# Tuning a minibinder against a NosD beta helix protein

The target is an archaeal periplasmic copper-binding protein NosD beta helix domain-containing protein, possibly a single domain of it: MRIDPGLGNRHCEGPVYPSNAPVYKSGSYWGIAMGLCSNSLFKYNVIKNNDYAFWIQGSRGNTLYLNDIIGNTAAFDKVTDLGMSFTEQNNTWDNGWGKGNYWSDYQGQDTNGDWIGDTNLPHNGVDNYPLMGPYN

The starting binder has 82 residues: MSEEFKKVLENMSPKARKIFEKLKERRRKNPHAPPGGGSPLIAKKNGKYVAVLRYDGEKEIVFETDDWDRVRAVLRELWRAV

Computed backbone of the complex, before any changes:
């Protein structure tokens, strides 16, 4: 759970990366684990060089923005074989005002100069407003 | 334990039971070991939610429903059991 202190907006009943504060997470199997999280806000996290940036299970109605997601082997630990598909669980990957997250593997272009990617969207199937550089 | 989860346990295929036991054994043998890609999880198949047991590349569906709240509850109980 990566929520600003005092927001009162965190609800996770399962395995979760602990803390109410932004984290720097590096070299782990999962960067952020979201188990049974709902209506929670994850921002200002630095998620770097993990096997998977995110593991999201049973988690819907959460908002994730202004995170730096750098050098992870894959974005999501998910199953997409045997006729199965990923259920990103209806989360929001931007702040509602046109700012998403920085992903180091984003290869799209900023065509209007506002530091927000405009091509190859949504990035990783989720982020319609990827930042062109780290926020944190 | 819910009545629905009791039925999930009773109805596991032999393959699902093997994966379930491997997950429990991993925790018993190495309680501090990293998860290594082994975990119960939720996916979607043919328009329905499924609860899946996964360990070391092996996967088996153990529950299927149209109802998100039900599959979520089954996932919680699977996590408690392994």
């Amino acid at each position: 759970m990566r929520i600003d202190p005092g927001l009162g907006n965190r609800h996770c009943e399962g395995p979760v990366y602990p803390s109410n504060a932004p984290v720097y997470k590096s070299g782990s199997y999962w960067g952020i684990a979201m188990g049974l999280c709902s209506n929670s806000l994850f921002k200002y996290n630095v998620i770097k060089n993990n096997d998977y940036a995110f593991w999201i299970q049973g988690s819907r109605g959460n908002t994730l923005y202004l995170n730096d997601i750098i050098g992870n082997t894959a974005a999501f630990d998910k199953v997409t074989d045997l006729g199965m598909s990923f259920t990103e669980q209806n989360n929001t990957w931007d702040n509602g005002w046109g700012k998403g997250n920085y992903w180091s593997d984003y290869q799209g272009q900023d065509t209007n100069g506002d530091w927000i990617g405009d091509t190859n969207l949504p990035h990783n199937g989720v982020d319609n407003y990827p930042l062109m550089g780290p926020y944190n | 334990m819910s009545e629905e989860f009791k039925k999930v346990l009773e109805n596991m295929s032999p393959k699902a039971r093997k994966i379930f036991e491997k997950l429990k054994e991993r925790r018993r043998k190495n309680p501090h070991a990293p998860p290594g890609g082994g975990s119960p999880l939720i996916a979607k198949k043919n328009g329905k939610y499924v609860a899946v047991l996964r360990y070391d590349g092996e996967k088996e569906i153990v529950f299927e429903t149209d109802d998100w709240d039900r599959v979520r509850a089954v996932l919680r109980e699977l996590w408690r059991a392994v």

The site spans target strands and loops. The binder's third helix lies against target E13, P15, L36 and W55, while its first strand hydrogen-bonds to target Q57 and S85, beside target M84. Every structure and every effect on binding described here comes from computation, not experiment.

Each design is compared with the working design, the best one so far.

## 1. G38A+N46M+R54H+W79F

Binder G38 has no steady partner, N46 grazes target G83, R54 pairs with target D77, and W79 covers the patch around target P15 and W55. Do these edits make predicted binding less effective?

No, more effective, and this becomes the working design. F79 keeps most of the patch, H54 loses the salt bridge, and binder P34 and L75 gain target Y17 and L36, respectively. The smaller ring may let the helix settle closer, but no edit is tested alone.

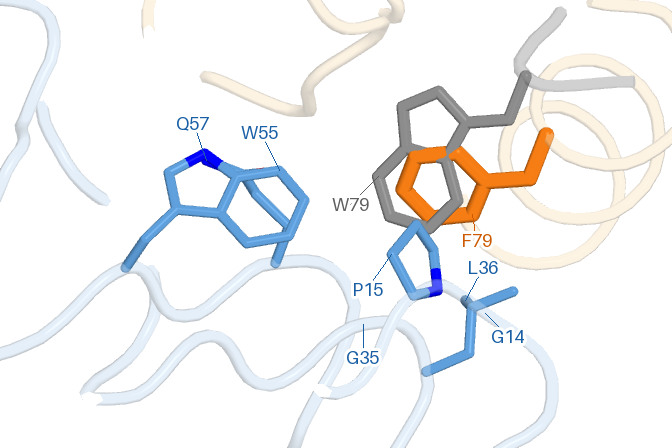
W79F beside target P15, L36 and W55, with the old side chain gray, the new one orange and target residues blue. The close-ups each come from a single predicted structure, whose polar contacts are dashed; the text follows the consensus of the predictions, so the two can differ.

## 2. A38G+A43T+Y55F

In the binder's first strand, A43 rests on target M84; binder A38 and Y55 make no lasting contact. Is this variant expected to lose or gain affinity?

It loses predicted affinity and is dropped. T43 adds target L82, but binder K45 loses its hydrogen bond to that residue's backbone and its contact with target M84. Branched threonine may crowd this loop.

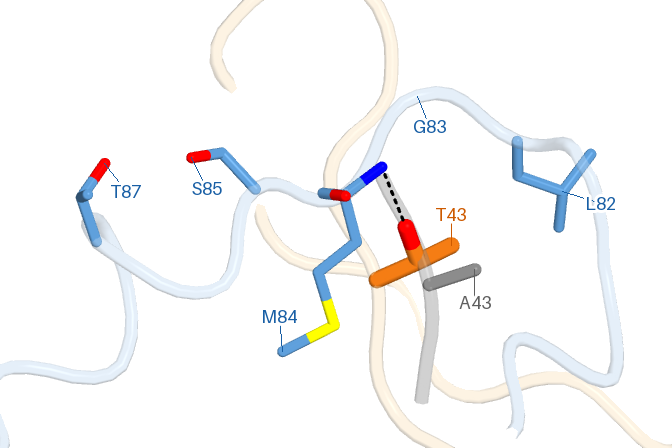
A43T beside target L82, M84 and S85.

## 3. I42R+K59Y+R72I+L75K

The backbone of binder I42 bonds to target Q57, K59 and R72 pair with target D81 and E13, respectively, and L75 touches target L36 and Q57. Is the modelled binder worse after these edits?

Yes, far worse, with no reliable bound arrangement. Removing two salt bridges while placing charge against a target leucine is a plausible cause.

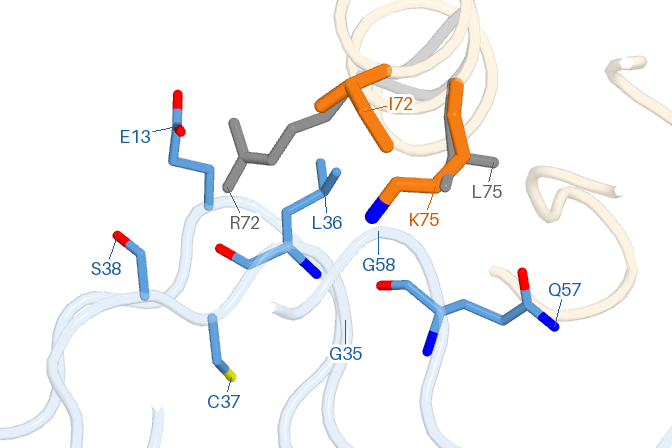
R72I+L75K, overlaid on the working design's pose, near target E13, L36 and Q57.

## 4. W68E+L75N+R76E

Along the binder's third helix, W68 lies on target G58 and R60, L75 on target L36 and Q57, and R76 pairs with target E13. Good or bad for predicted binding?

Very bad: the binder cannot be placed with confidence. The helix sheds nonpolar surface, and E76 probably repels target E13.

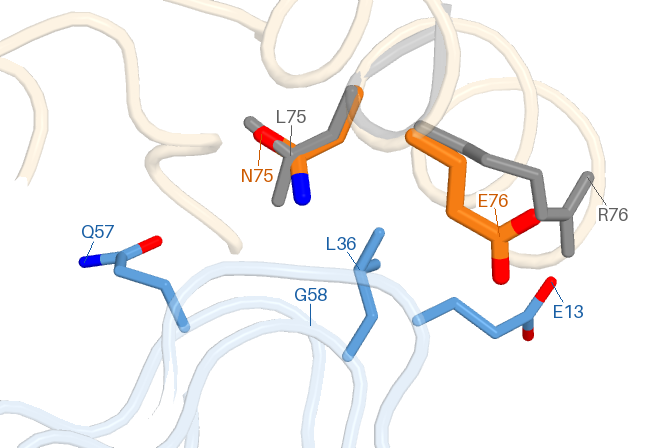
L75N+R76E, overlaid on the working design's pose, near target E13, L36 and Q57.

## 5. Y49F+R72E+R76L+F79T

Binder Y49 skims target R60 and T87, both arginines pair with target E13, and F79 covers target P15 and W55. Would you categorise these edits as enhancing, reducing or neutral for computed affinity?

Strongly reducing, in the prediction, and no convincing complex forms. Target E13 likely faces an acid in place of two positive partners, and threonine is too small to replace a ring.

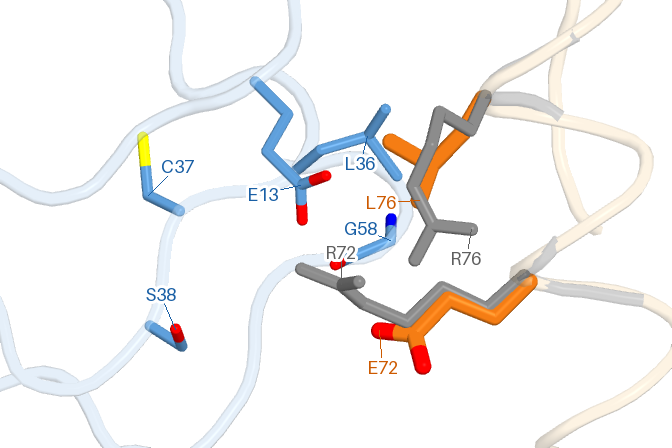
R72E+R76L, overlaid on the working design's pose, near target E13 and L36.

## 6. A38G+A43T+H54R

Binder A43 touches target M84, while A38 and H54 lack steady partners. Should you worry that these edits might wreck binding?

No, predicted binding is about the same, so the working design stays. R54 regains target D77 and binder S39 meets target W55, although K45 again loses its hydrogen bond. Relative to design 2, either restoring the salt bridge or keeping binder Y55 could explain the milder result.

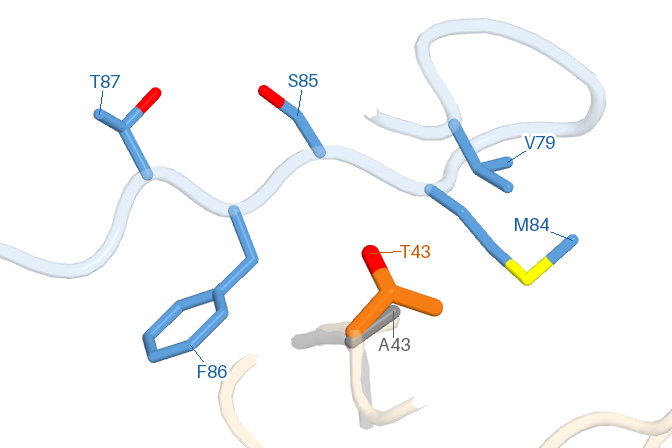
A43T beside target V79, M84 and F86.

## 7. G37F+L75Y+F79L

In a binder loop, G37 brushes target Y29 and W30. L75 meets target L36 and Q57, and F79 covers target G14, P15, L36 and W55. Do these edits render the binder less effective?

Yes, it is predicted to be far less effective. L79 retains only target L36, F37 hardly reaches target W30, and Y75 adds target G58. Losing the broad aromatic face at position 79 may outweigh the added contacts.

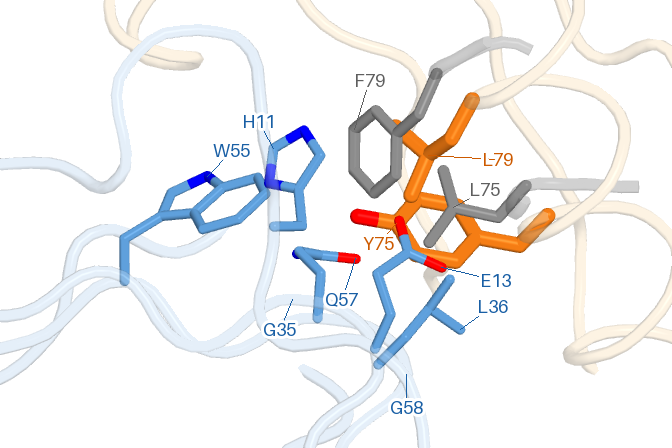
L75Y+F79L beside target L36, W55, Q57 and G58.

## 8. A33I+P40F+Y49Q+V52F

These binder residues make only glancing contacts: A33 with target Y17, P40 with target W55, Y49 with target R60 and T87, and V52 with target M84. Does predicted affinity rise or fall?

It falls sharply in the model, leaving no trustworthy pose. The old contacts do not explain this, though two bulky rings might disturb the binder's own sheet.

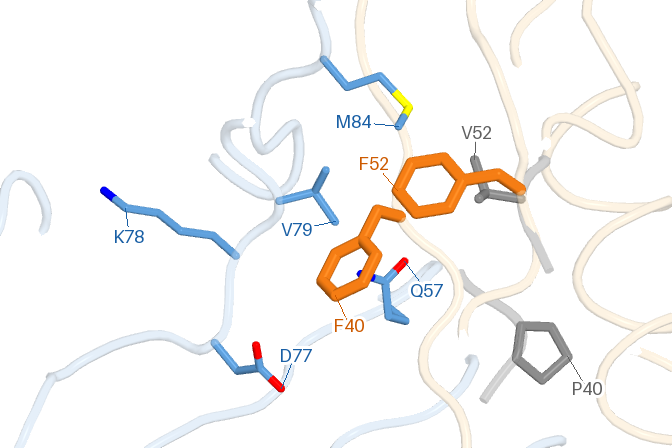
P40F+V52F, overlaid on the working design's pose, near target Q57, V79 and M84.

## 9. A43L+K59L+R72L

Binder A43 sits on target M84, K59 pairs with target D81, and R72 bonds to target E13 and the backbone of target L36 and G58. Is this a worse binder than the working design?

Yes, it is predicted to bind worse. All three leucines find packing, with L43 adding target V79 and F86, and binder R80 picks up target E13. That apparently cannot repay the lost salt bridges and hydrogen bonds.

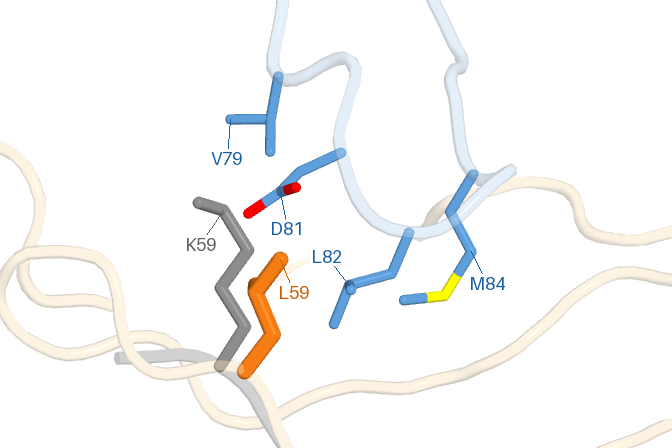
K59L beside target V79, D81 and L82.

## 10. P35G+I42K+K44P+I61K

Binder P35 lies against target Y17 and W30, and I61 against target M84. The I42 and K44 backbones bond to target Q57 and S85, respectively. Are these edits good or bad for binding?

Very bad in the prediction, with no dependable placement. Proline lacks a backbone NH and may break the strand pairing, while lysine probably suits target M84 poorly.

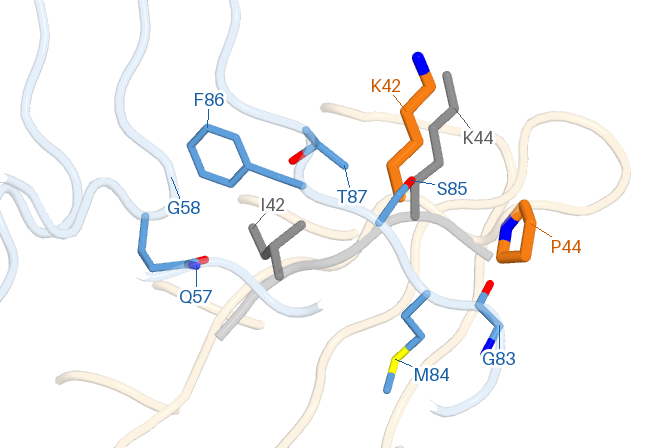
I42K+K44P, overlaid on the working design's pose, near target Q57, S85 and T87.

## 11. L41M+I42L+H54R

In the binder's sheet, L41 touches target Q57 and V79, I42 bonds to target Q57, and H54 has no stable contact. Enhancing, reducing or neutral for expected affinity?

Enhancing, as computed, and this becomes the working design. M41 extends to target D77 and K78, L42 keeps the backbone bond, and R54 pairs with target D77. Flexible methionine may fit alongside the restored salt bridge, though the contributions cannot be separated.

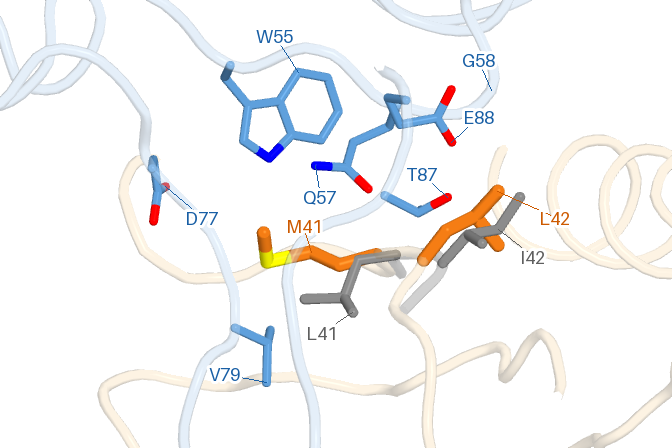
L41M+I42L beside target Q57, D77 and V79.

## 12. G37L+A38G+P40V+R76K

Binder G37 grazes target Y29, A38 has no steady partner, P40 skims target W55, and R76 pairs with target E13. Is there reason to fear for binding?

No, binding is predicted to improve, and these edits are carried forward. L37 nestles against target P15, Y17, W30 and W55, and K76 preserves the salt bridge. Covering this aromatic patch plausibly outweighs binder P35 leaving target W30 and L75 leaving target Q57.

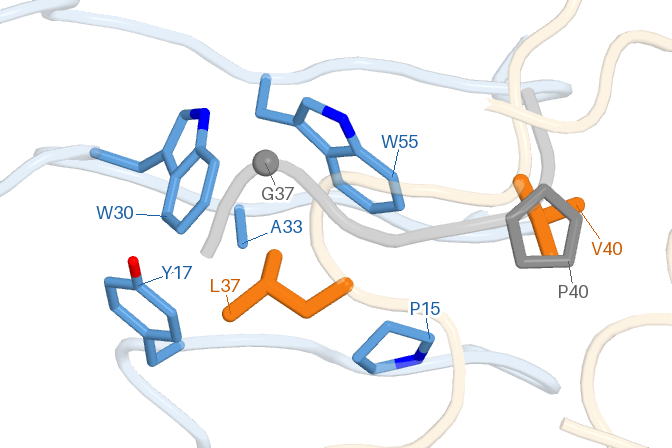
G37L+P40V, with the old binder overlaid on the new pose, near target P15, Y17, W30 and W55.

## 13. G36M+L42H+R54K+R72D

Binder G36 brushes target W55, L42 contacts target Q57 and T87, and R54 and R72 pair with target D77 and E13, respectively. Do these edits make binding less effective?

Yes, far less in the model, which finds no reliable complex. Aspartate facing target E13 is a likely contributor, since like charges repel.

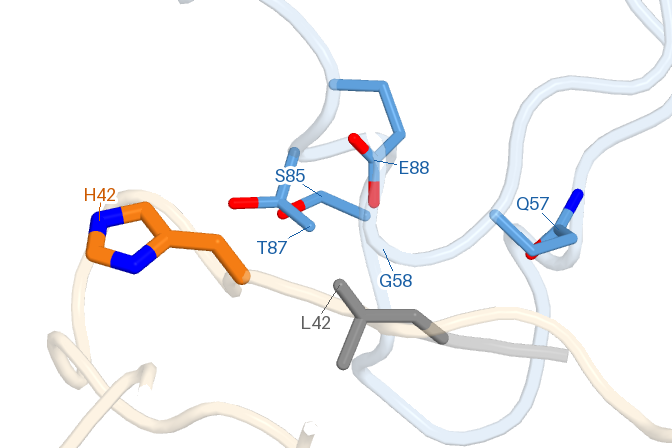
L42H, overlaid on the working design's pose, near target Q57 and T87.

## 14. L42K+R72Q+F79Y

Binder L42 leans on target T87, R72 pairs with target E13, and F79 covers the patch around target P15. Does the variant lose or gain affinity?

It loses a great deal of predicted affinity, and its placement is uncertain. Glutamine cannot form the salt bridge, and tyrosine's hydroxyl may sit badly on a largely nonpolar surface.

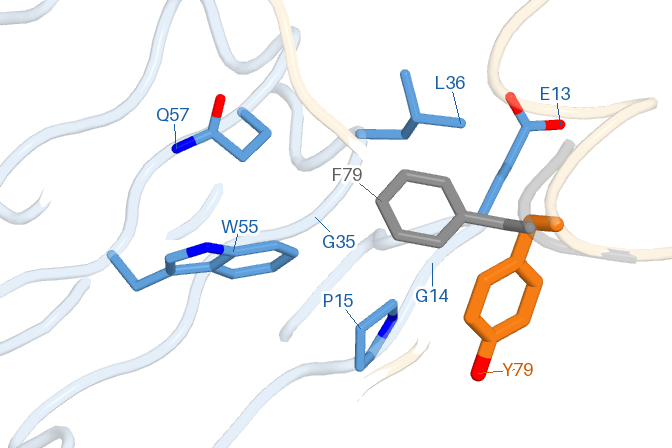
F79Y, overlaid on the working design's pose, near target P15, L36 and W55.

## 15. P35N+K44L+L75R

Binder P35 just reaches target P15, K44 bonds to target S85 and touches target T87, and L75 rests on target L36. Is the binder worse afterwards?

Yes, it is predicted to bind far worse, without a credible pose. Leucine can still make backbone bonds at position 44, so suspicion falls more on arginine against target L36.

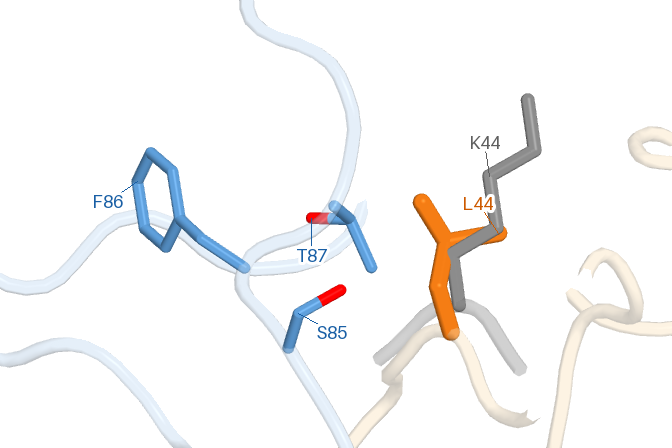
K44L beside target S85, F86 and T87.

## 16. L42M+A43E+K59M

Binder L42 contacts target Q57 and T87, A43 lies on target M84, and K59 pairs with target D81. Good or bad for binding?

Very bad, as modelled, with no well-defined complex. The edits remove the partner of target D81 and add an acid near the same loop, probably an unfavorable combination.

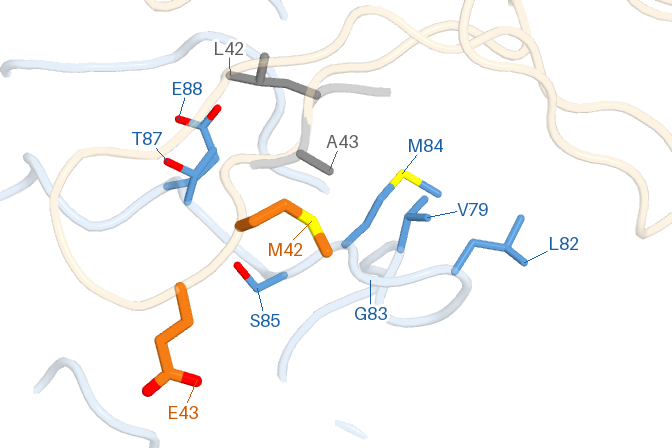
L42M+A43E, overlaid on the working design's pose, near target L82, M84 and T87.

## What this target wants

Design 12 is the best overall and is predicted to bind far better than the start. It carries G37L+P40V+L41M+I42L+N46M+R76K+W79F.

Its sequence is: MSEEFKKVLENMSPKARKIFEKLKERRRKNPHAPPGLGSVMLAKKMGKYVAVLRYDGEKEIVFETDDWDRVRAVLKELFRAV

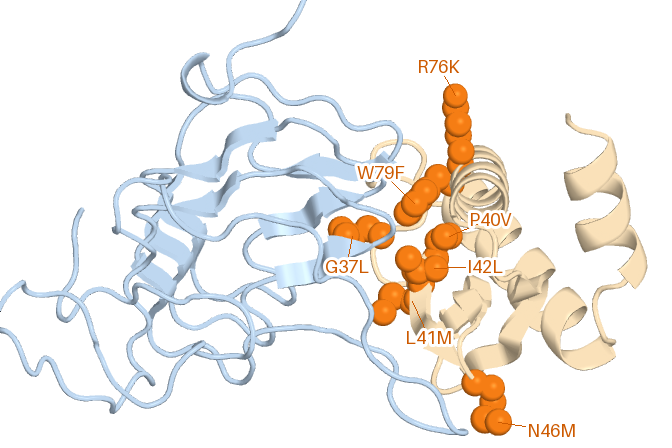
The final complex, with the target pale blue, the binder pale orange and side chains that differ from the start as orange spheres.

Because the edits come in groups, preferences at single positions are inferences. The predictions favor nonpolar side chains at binder positions 37, 75 and 79: leucine on the aromatic patch around target W30, leucine on target L36, and phenylalanine over target P15 and W55. They also favor methionine at 41 against target V79, and compact nonpolar binder residues A43, V50, V52 and I61 around target M84.

The favored polar contacts are backbone bonds from binder positions 42 and 44 to target Q57 and S85, and positive side chains facing target acids: binder R54 for target D77, K59 for target D81, and R72 and K76 for target E13.

The predictions disfavor designs that replace binder R72, put polar or charged residues at 75, lose the ring at 79, introduce proline at 44, or add charge against target M84.